Designing a minibinder for TerB

Our target is the tellurite resistance protein TerB from Aminicella lysinilytica.

Here is its sequence: MNEDLKALIDTYYSLADAMAAQGLPGDGESLKTHMAMVSVAVAAAEGSVRESEINCIREYLDYPLTKEIVHENILPAKLDKILTRPPVEIYAFVAAEKNMAGAEEGPGTADMFIKVVDSYLTEMIMADGDADENETWIKDKYISMLKSEVKKTRKKFKS

And here is our starting binder: MKLRKTITLRYMERLLEAVIDGDKEEFSETADDFEEYINDNADKDDDDDDEDDDLYFNDDSIEILLAILDLLIALMMP

In silico complex, binder last:
Amino acid sequence: MNEDLKALIDTYYSLADAMAAQGLPGDGESLKTHMAMVSVAVAAAEGSVRESEINCIREYLDYPLTKEIVHENILPAKLDKILTRPPVEIYAFVAAEKNMAGAEEGPGTADMFIKVVDSYLTEMIMADGDADENETWIKDKYISMLKSEVKKTRKKFKS
Amino acid sequence: MKLRKTITLRYMERLLEAVIDGDKEEFSETADDFEEYINDNADKDDDDDDEDDDLYFNDDSIEILLAILDLLIALMMP
């Protein structure tokens, strides 16, 4: 396990709670749940989720995932929309930055969060030695969507 | 720059709790202490100490944590 990466993820959960206390959308538990659903959606690219991927989700996200939960609860819920919508907390991170000097030009805390997510999903995909091409493509597409949403959101706050 | 993981995370946790509690005085005192710690360790980037990677954050992690610190300071200490 990459302990630095886990510590950063935990810090973002706490940041989400702090942003909620400021009246911004989301919270740490919502972010954790959303990221667990994203993780399963990426991992299920080939139709099933590997034990190594379940272990990464449990260890990095502190989400109590089991194979039983995946196959009986999550996959039947059809997660295709989860990969097209960012966690609501990313909008909170962008909104919190709007009064900081240079905020409109980035990179800011939301951009750093995307780097953390990219690193985590890459660790999950590579956990059993070889990255699956489909999982990698889906992850890259998801990361690109997050970057696009942060950029769009910054332009909205600009005016 | 070499920041110890345990000390850094303890400061971050205290700052975030102060934001959640709306405690601007505790936030300000903790932020001053954390900035002093950061400044005391700013020039330590050589590996002629014990090279315990597990004790210290890498440069990328430090950049992320400092960006979060800057955000929290801007929110609580305008």

Every structure and every effect on binding here is computed, a model's presumably sensible guess rather than a measurement.

We begin by changing the binder's lysine 5 to asparagine, methionine 12 to phenylalanine and isoleucine 64 to leucine. Lys5 forms a salt bridge with target Asp4, Met12 grazes target Thr11, and Ile64 packs against target Leu8, Tyr12 and Met112. With these swaps, predicted affinity falls sharply, and no reliable pose emerges. Asparagine cannot keep a salt bridge, but any of the three could be responsible.

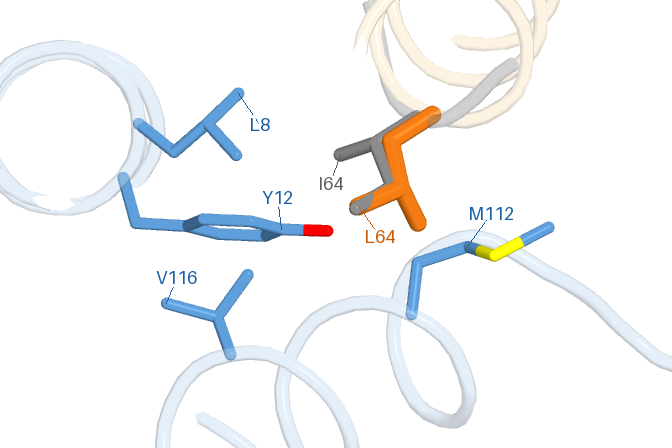
Isoleucine 64 to leucine, overlaid on the earlier pose near Leu8, Tyr12 and Met112, with the old side chain gray, the new one orange and target residues blue. Throughout, dashed lines are the polar contacts of just the one model drawn; the text follows the consensus of the predictions, so the two can differ.

Back on the starting binder, our working design, we take methionine 12 to histidine and isoleucine 64 to tyrosine, the same glancing and well-packed positions. This pair is expected to lower affinity greatly. The model cannot place the binder with confidence. A large, polar-tipped ring may fit poorly where isoleucine sat, though the histidine is also a suspect.

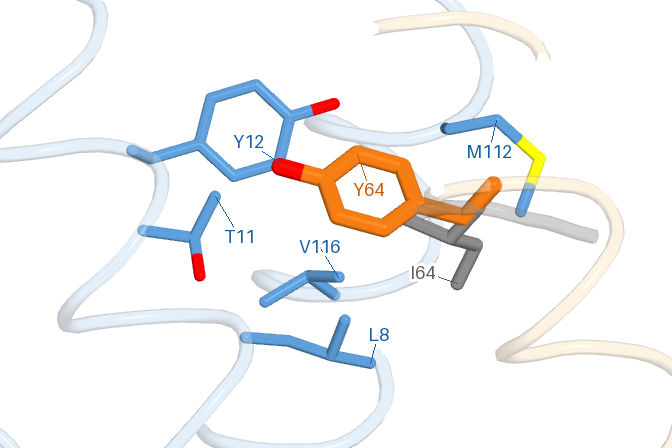
Isoleucine 64 to tyrosine, near target Leu8, Tyr12 and Met112.

Now consider leucine 16 to methionine with phenylalanine 57 to tyrosine. In the binder's first helix, Leu16 rests on target Ser14 and Leu15, while Phe57, in a loop, lies against target Asp4 and Ala7. This is likely a far poorer binder than the working design. Both swaps look conservative, yet we get no trustworthy pose to explain the loss.

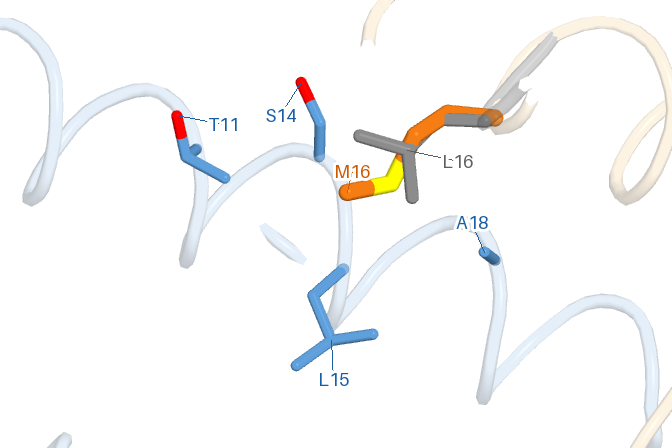
Leucine 16 to methionine, near target Ser14 and Leu15.

Next come isoleucine 20 to glutamate and isoleucine 68 to leucine. Binder Ile20 touches target Asp17 and Ala18, and Ile68, in the third helix, touches target Tyr12 and Leu15. With these swaps, the modelled grip is much worse. The glutamate puts a negative charge beside Asp17, which plausibly repels it. Leu68 also trades Leu15 for target Thr109, and binder Ile64 loses Tyr12, so disturbed packing may contribute.

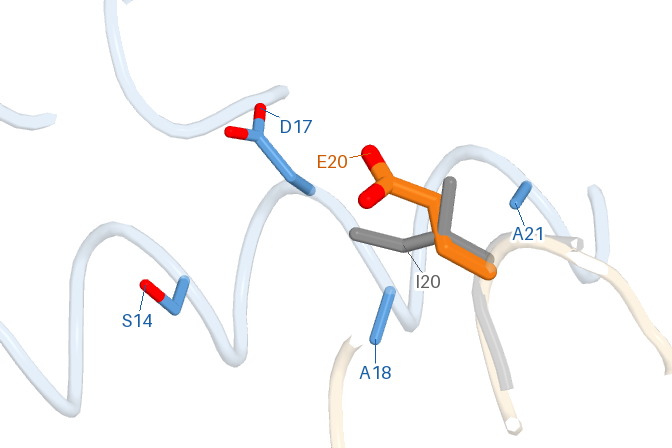
Isoleucine 20 to glutamate, near target Asp17 and Ala18.

Let's turn to tyrosine 56 to arginine and aspartate 70 to arginine. The old residues only brush the target, at Asp4 and Met100 respectively. Following these swaps, the binder is predicted to bind more tightly, and this becomes our working design. Arg56 has no steady partner, and Arg70 just skims target Met100 and Pro107. Elsewhere, binder Val19 gains a backbone hydrogen bond to target Gln22, and Ile64 reaches target Val116. The arginines' own contacts explain little; perhaps an acidic binder benefits from being less negative beside an acidic target.

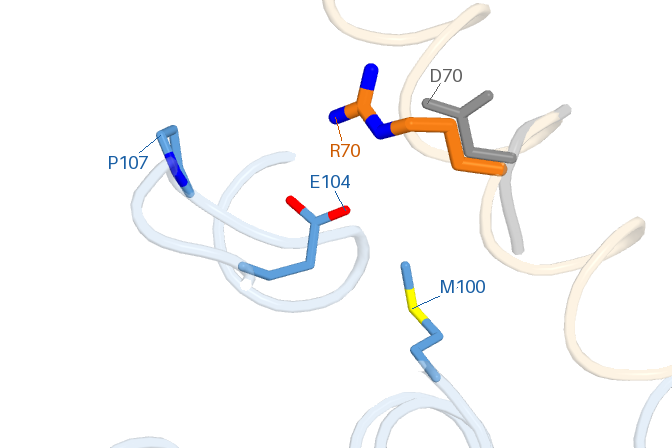
Aspartate 70 to arginine, near target Met100, Glu104 and Pro107.

From there, we change glutamate 63 to tyrosine, leucine 65 to valine and arginine 70 to tyrosine. Binder Glu63 leans on target Met112, Leu65 on target Leu8, and Arg70 sits at the fringe. With these swaps, computed affinity drops steeply. No dependable pose remains, so we cannot separate the effect of two new rings from that of a shorter side chain at 65.

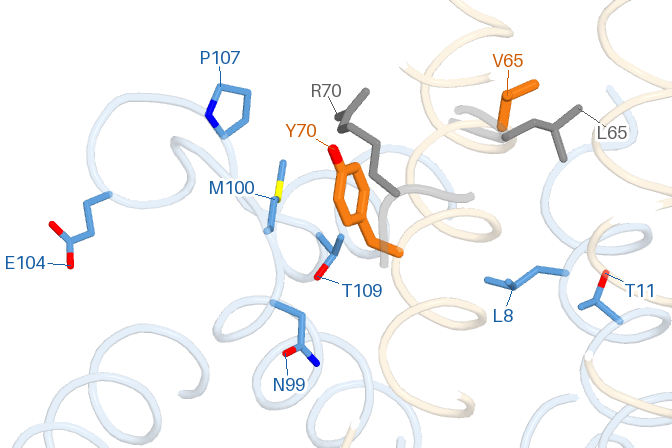
Arginine 70 to tyrosine and leucine 65 to valine, with target Leu8, Met100 and Pro107.

Another variant pairs isoleucine 64 to leucine with arginine 70 to phenylalanine. Binder Ile64 now nestles among target Leu8, Tyr12, Met112 and Val116, while Arg70 lightly meets Met100 and Pro107. The pair is expected to reduce affinity severely, and the pose is again uncertain. The site may need isoleucine's branching near the backbone, but losing the arginine could matter too.

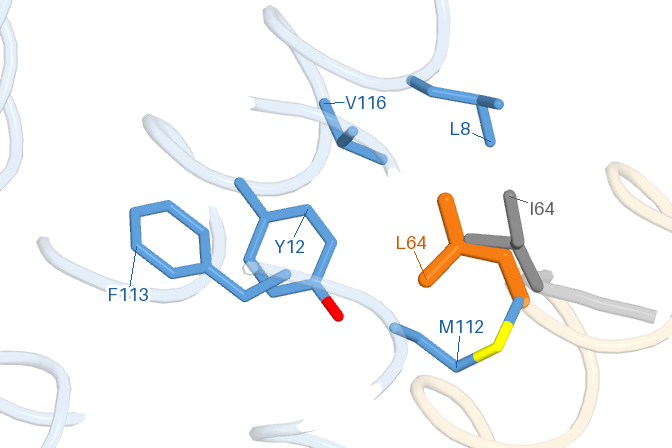
Isoleucine 64 to leucine, among target Leu8, Tyr12, Met112 and Val116.

Now take leucine 65 to valine with alanine 67 to aspartate. Binder Leu65 contacts target Leu8, and Ala67 makes a backbone hydrogen bond with target Thr109. The result is likely a much weaker binder than the working design. Asp67 hydrogen bonds to Thr109 and packs against it and Met112, but Val65 hardly reaches Leu8, and the bond from binder Val19 to target Gln22 disappears. Thinner packing could be the cost, as could a partly buried charge.

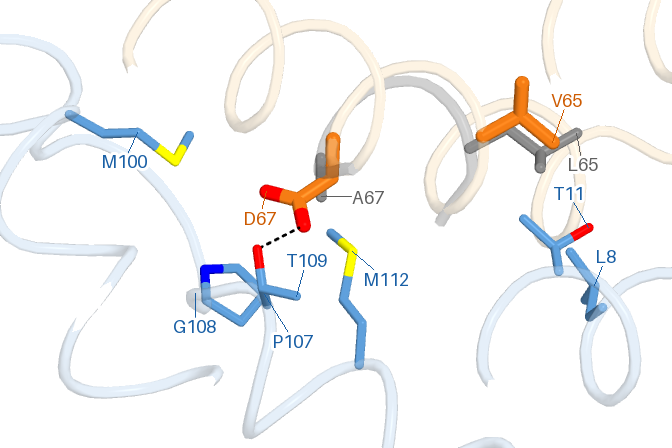
Alanine 67 to aspartate and leucine 65 to valine, with target Thr109, Met112 and Leu8.

Here is phenylalanine 57 to tyrosine on its own, at the binder ring that covers target Asp4 and Ala7. With this swap, the binder is predicted to grip far less well. Tyrosine keeps Asp4 but loses Ala7, suggesting that the added hydroxyl displaces the ring from a small nonpolar patch. That alone might account for the earlier loss alongside methionine 16.

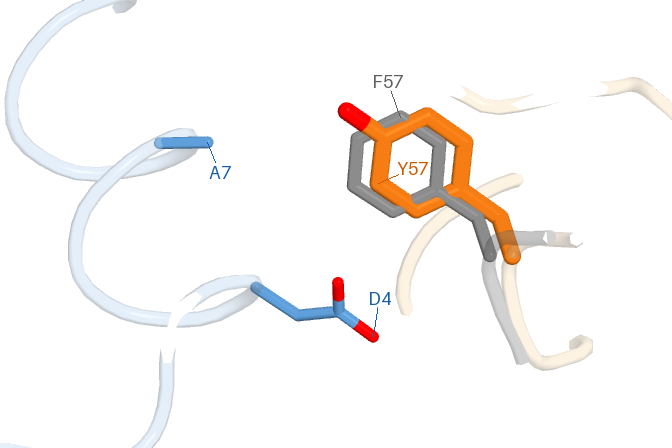
Phenylalanine 57 to tyrosine, beside target Asp4 and Ala7.

We return to the binder residue whose backbone bonds to target Thr109, changing alanine 67 to asparagine. Following this swap, the binder should hold the target more tightly, by prediction, and we carry it forward. Asn67 hydrogen bonds to Thr109 and packs against it and Met112. Binder Ser61 picks up target Leu8 and Leu65 picks up Thr11, although Ile64 loses Val116 and Leu75 loses Met19. A neutral amide seems to suit this spot. Aspartate made similar contacts, so its charge or the accompanying valine probably hurt that variant.

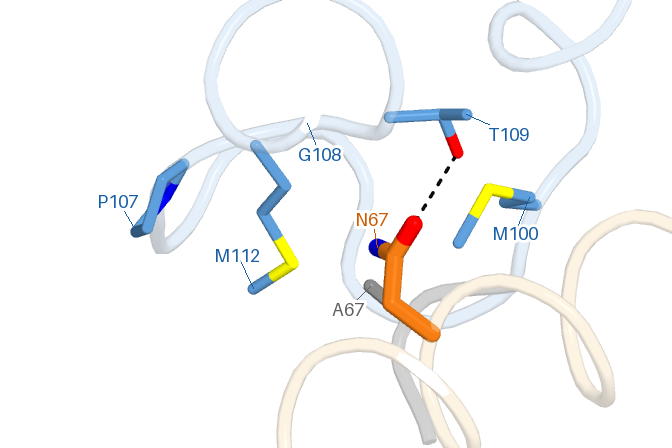
Alanine 67 to asparagine, beside target Thr109 and Met112.

Next is serine 61 to threonine, where the binder's serine touches target Leu8. With this swap, predicted affinity stays about where it was, and we keep serine. Thr61 retains Leu8 and adds a hydrogen bond to target Asp4, as does binder Asn58, while Lys5 gains a salt bridge to target Glu3. Such polar contacts may do little more than replace bonds to water.

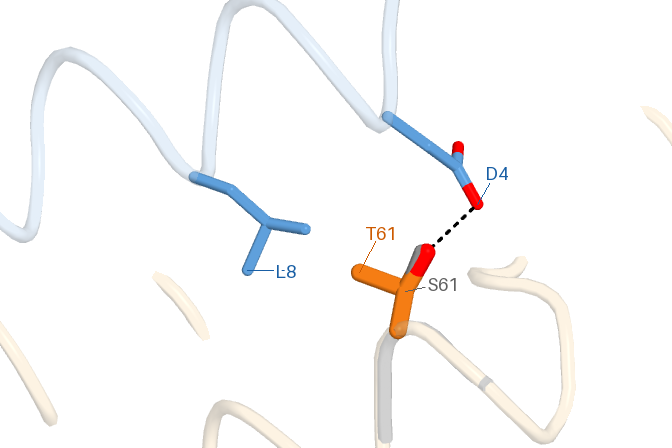
Serine 61 to threonine, beside target Asp4 and Leu8.

What about isoleucine 68 to phenylalanine, where the binder meets target Tyr12 and Leu15? This swap is expected to lower affinity substantially. The ring keeps both partners and adds Thr11, but its neighbours pay: Ile64 loses target Tyr12, Leu65 loses Thr11, and Asn67 stops packing on Thr109. The extra bulk probably props the helix away from the target.

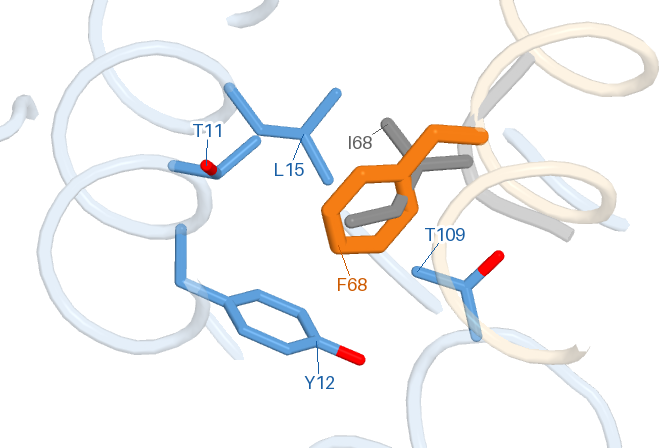
Isoleucine 68 to phenylalanine, near target Thr11, Tyr12 and Leu15.

Now we combine methionine 12 to asparagine, leucine 16 to histidine and asparagine 67 to threonine. These binder residues respectively graze target Thr11, pack on Ser14 and Leu15, and engage Thr109 and Met112. This variant is likely far poorer than the working design, and has no credible pose. Making the first helix's face more polar could be costly, as could giving up the amide.

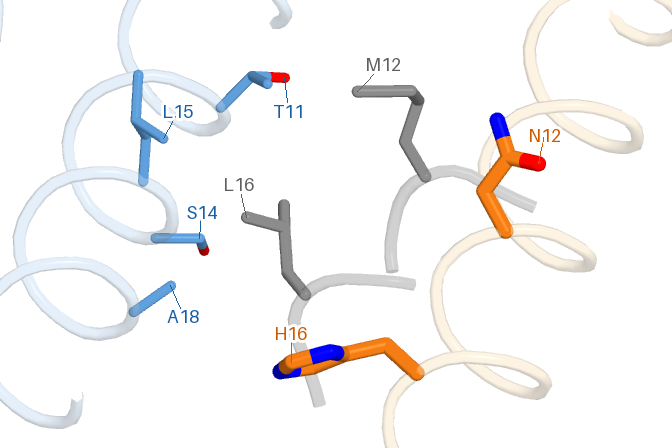
Leucine 16 to histidine and methionine 12 to asparagine, overlaid on the earlier pose near target Thr11, Ser14 and Leu15.

Consider leucine 71 to phenylalanine. Binder Leu71 sits among target Leu15, Ala96, Glu97, Met100 and Thr109. With this swap, the modelled grip is about the same, so the working design stands. The ring gives up Glu97 and reaches target Met19 and Phe93. This largely hydrophobic pocket apparently has room for it, though filling it further brings no clear gain here.

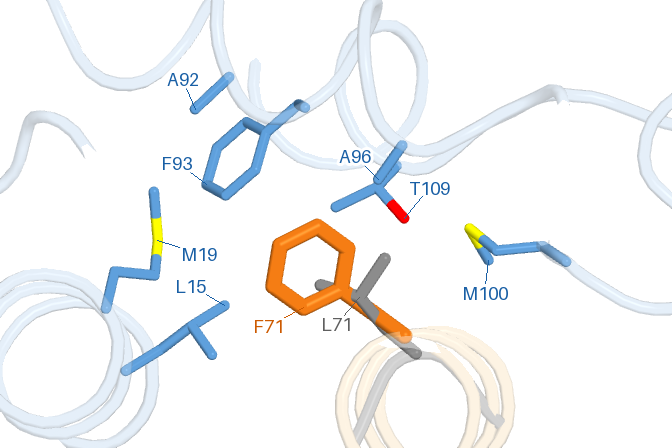
Leucine 71 to phenylalanine, among target Leu15, Met19, Phe93 and Met100.

Further along the binder helix, we change alanine 74 to threonine, against target Asn99 and Met100. Following this swap, the binder is predicted to bind about as tightly as the working design, and alanine stays. Threonine keeps the same partners, while binder Leu75 regains target Met19 and Leu72 loses Leu15. There seems to be space here, with little to gain from it.

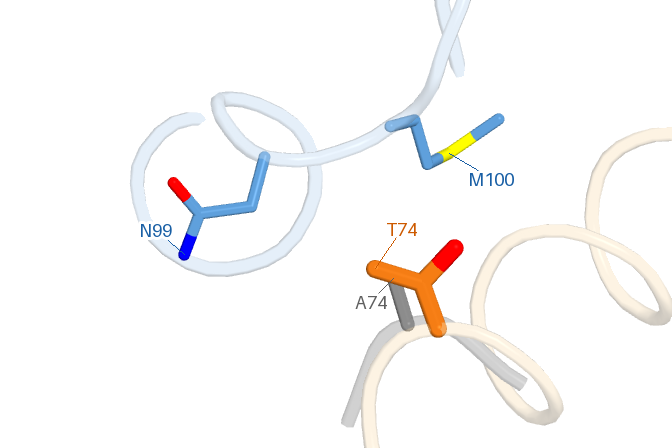
Alanine 74 to threonine, beside target Asn99 and Met100.

Now we put together leucine 16 to isoleucine, arginine 56 back to tyrosine, and leucine 71 to phenylalanine. Binder Leu16 lies on target Ser14 and Leu15, Arg56 now brushes Asp4, and Leu71 occupies the pocket between Leu15 and Met100. With these swaps, predicted affinity rises, and we keep all three. Ile16 holds only Ser14, Tyr56 grazes Asp4, and Phe71 again reaches Met19 and Phe93. Binder Asn58 and Ser61 gain hydrogen bonds to target Asp4, and Ile20 reaches Ala21. Since phenylalanine alone made little difference, the gain presumably depends on one or both of the other swaps, perhaps together with the ring.

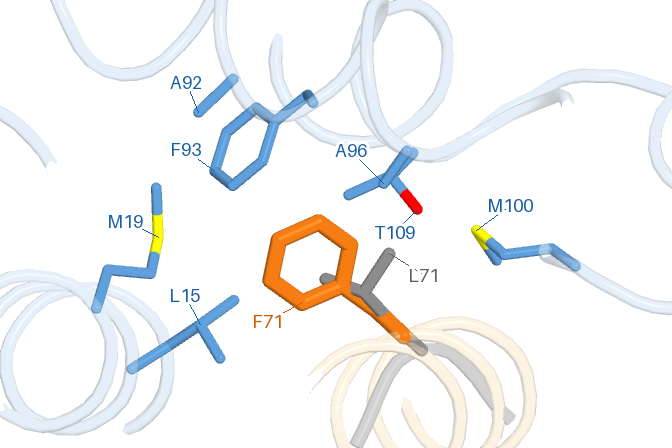
Leucine 71 to phenylalanine, with target Met19, Phe93, Ala96 and Met100.

That is our best design, with a confidently modelled interface and far stronger predicted binding than the start. Its net changes are Ile16, Asn67, Arg70 and Phe71.

Its sequence is: MKLRKTITLRYMERLIEAVIDGDKEEFSETADDFEEYINDNADKDDDDDDEDDDLYFNDDSIEILLNILRFLIALMMP

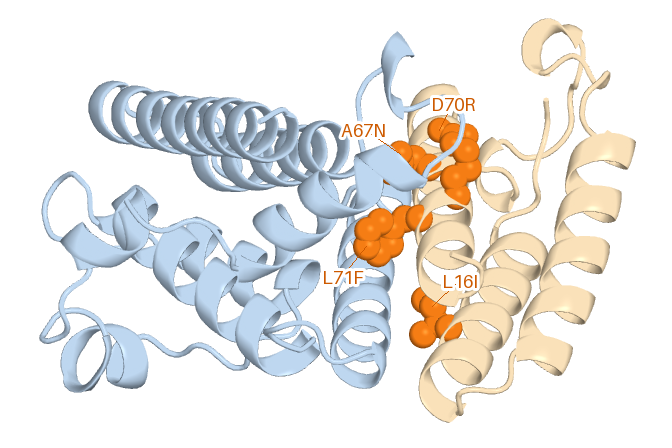
The final complex, with the target pale blue, the binder pale orange and side chains that differ from the start as orange spheres.

So what does TerB want? The predictions favor a hydrophobic face on the binder's third helix: Ile64, Leu65 and Ile68 against target Leu8, Tyr12, Leu15 and Met112, with leucine or phenylalanine at 71 in the roomier pocket. They favor a neutral amide at binder position 67 for target Thr109, and phenylalanine at 57 over target Ala7. Around this core, binder Ile16, Val19 and Ile20 follow the target helix from Ser14 to Gln22, while Lys5, Asn58 and Ser61 offer polar partners to target Asp4. Arginine at 70 goes with the better predictions, though its role is never isolated.

The clearest things to avoid in the binder are tyrosine at 57 and phenylalanine at 68, each predicted to be very costly on its own. More tentatively, because these swaps only come in combination, the predictions argue against replacing Ile64, shortening Leu65, or putting an acid at 20 or 67.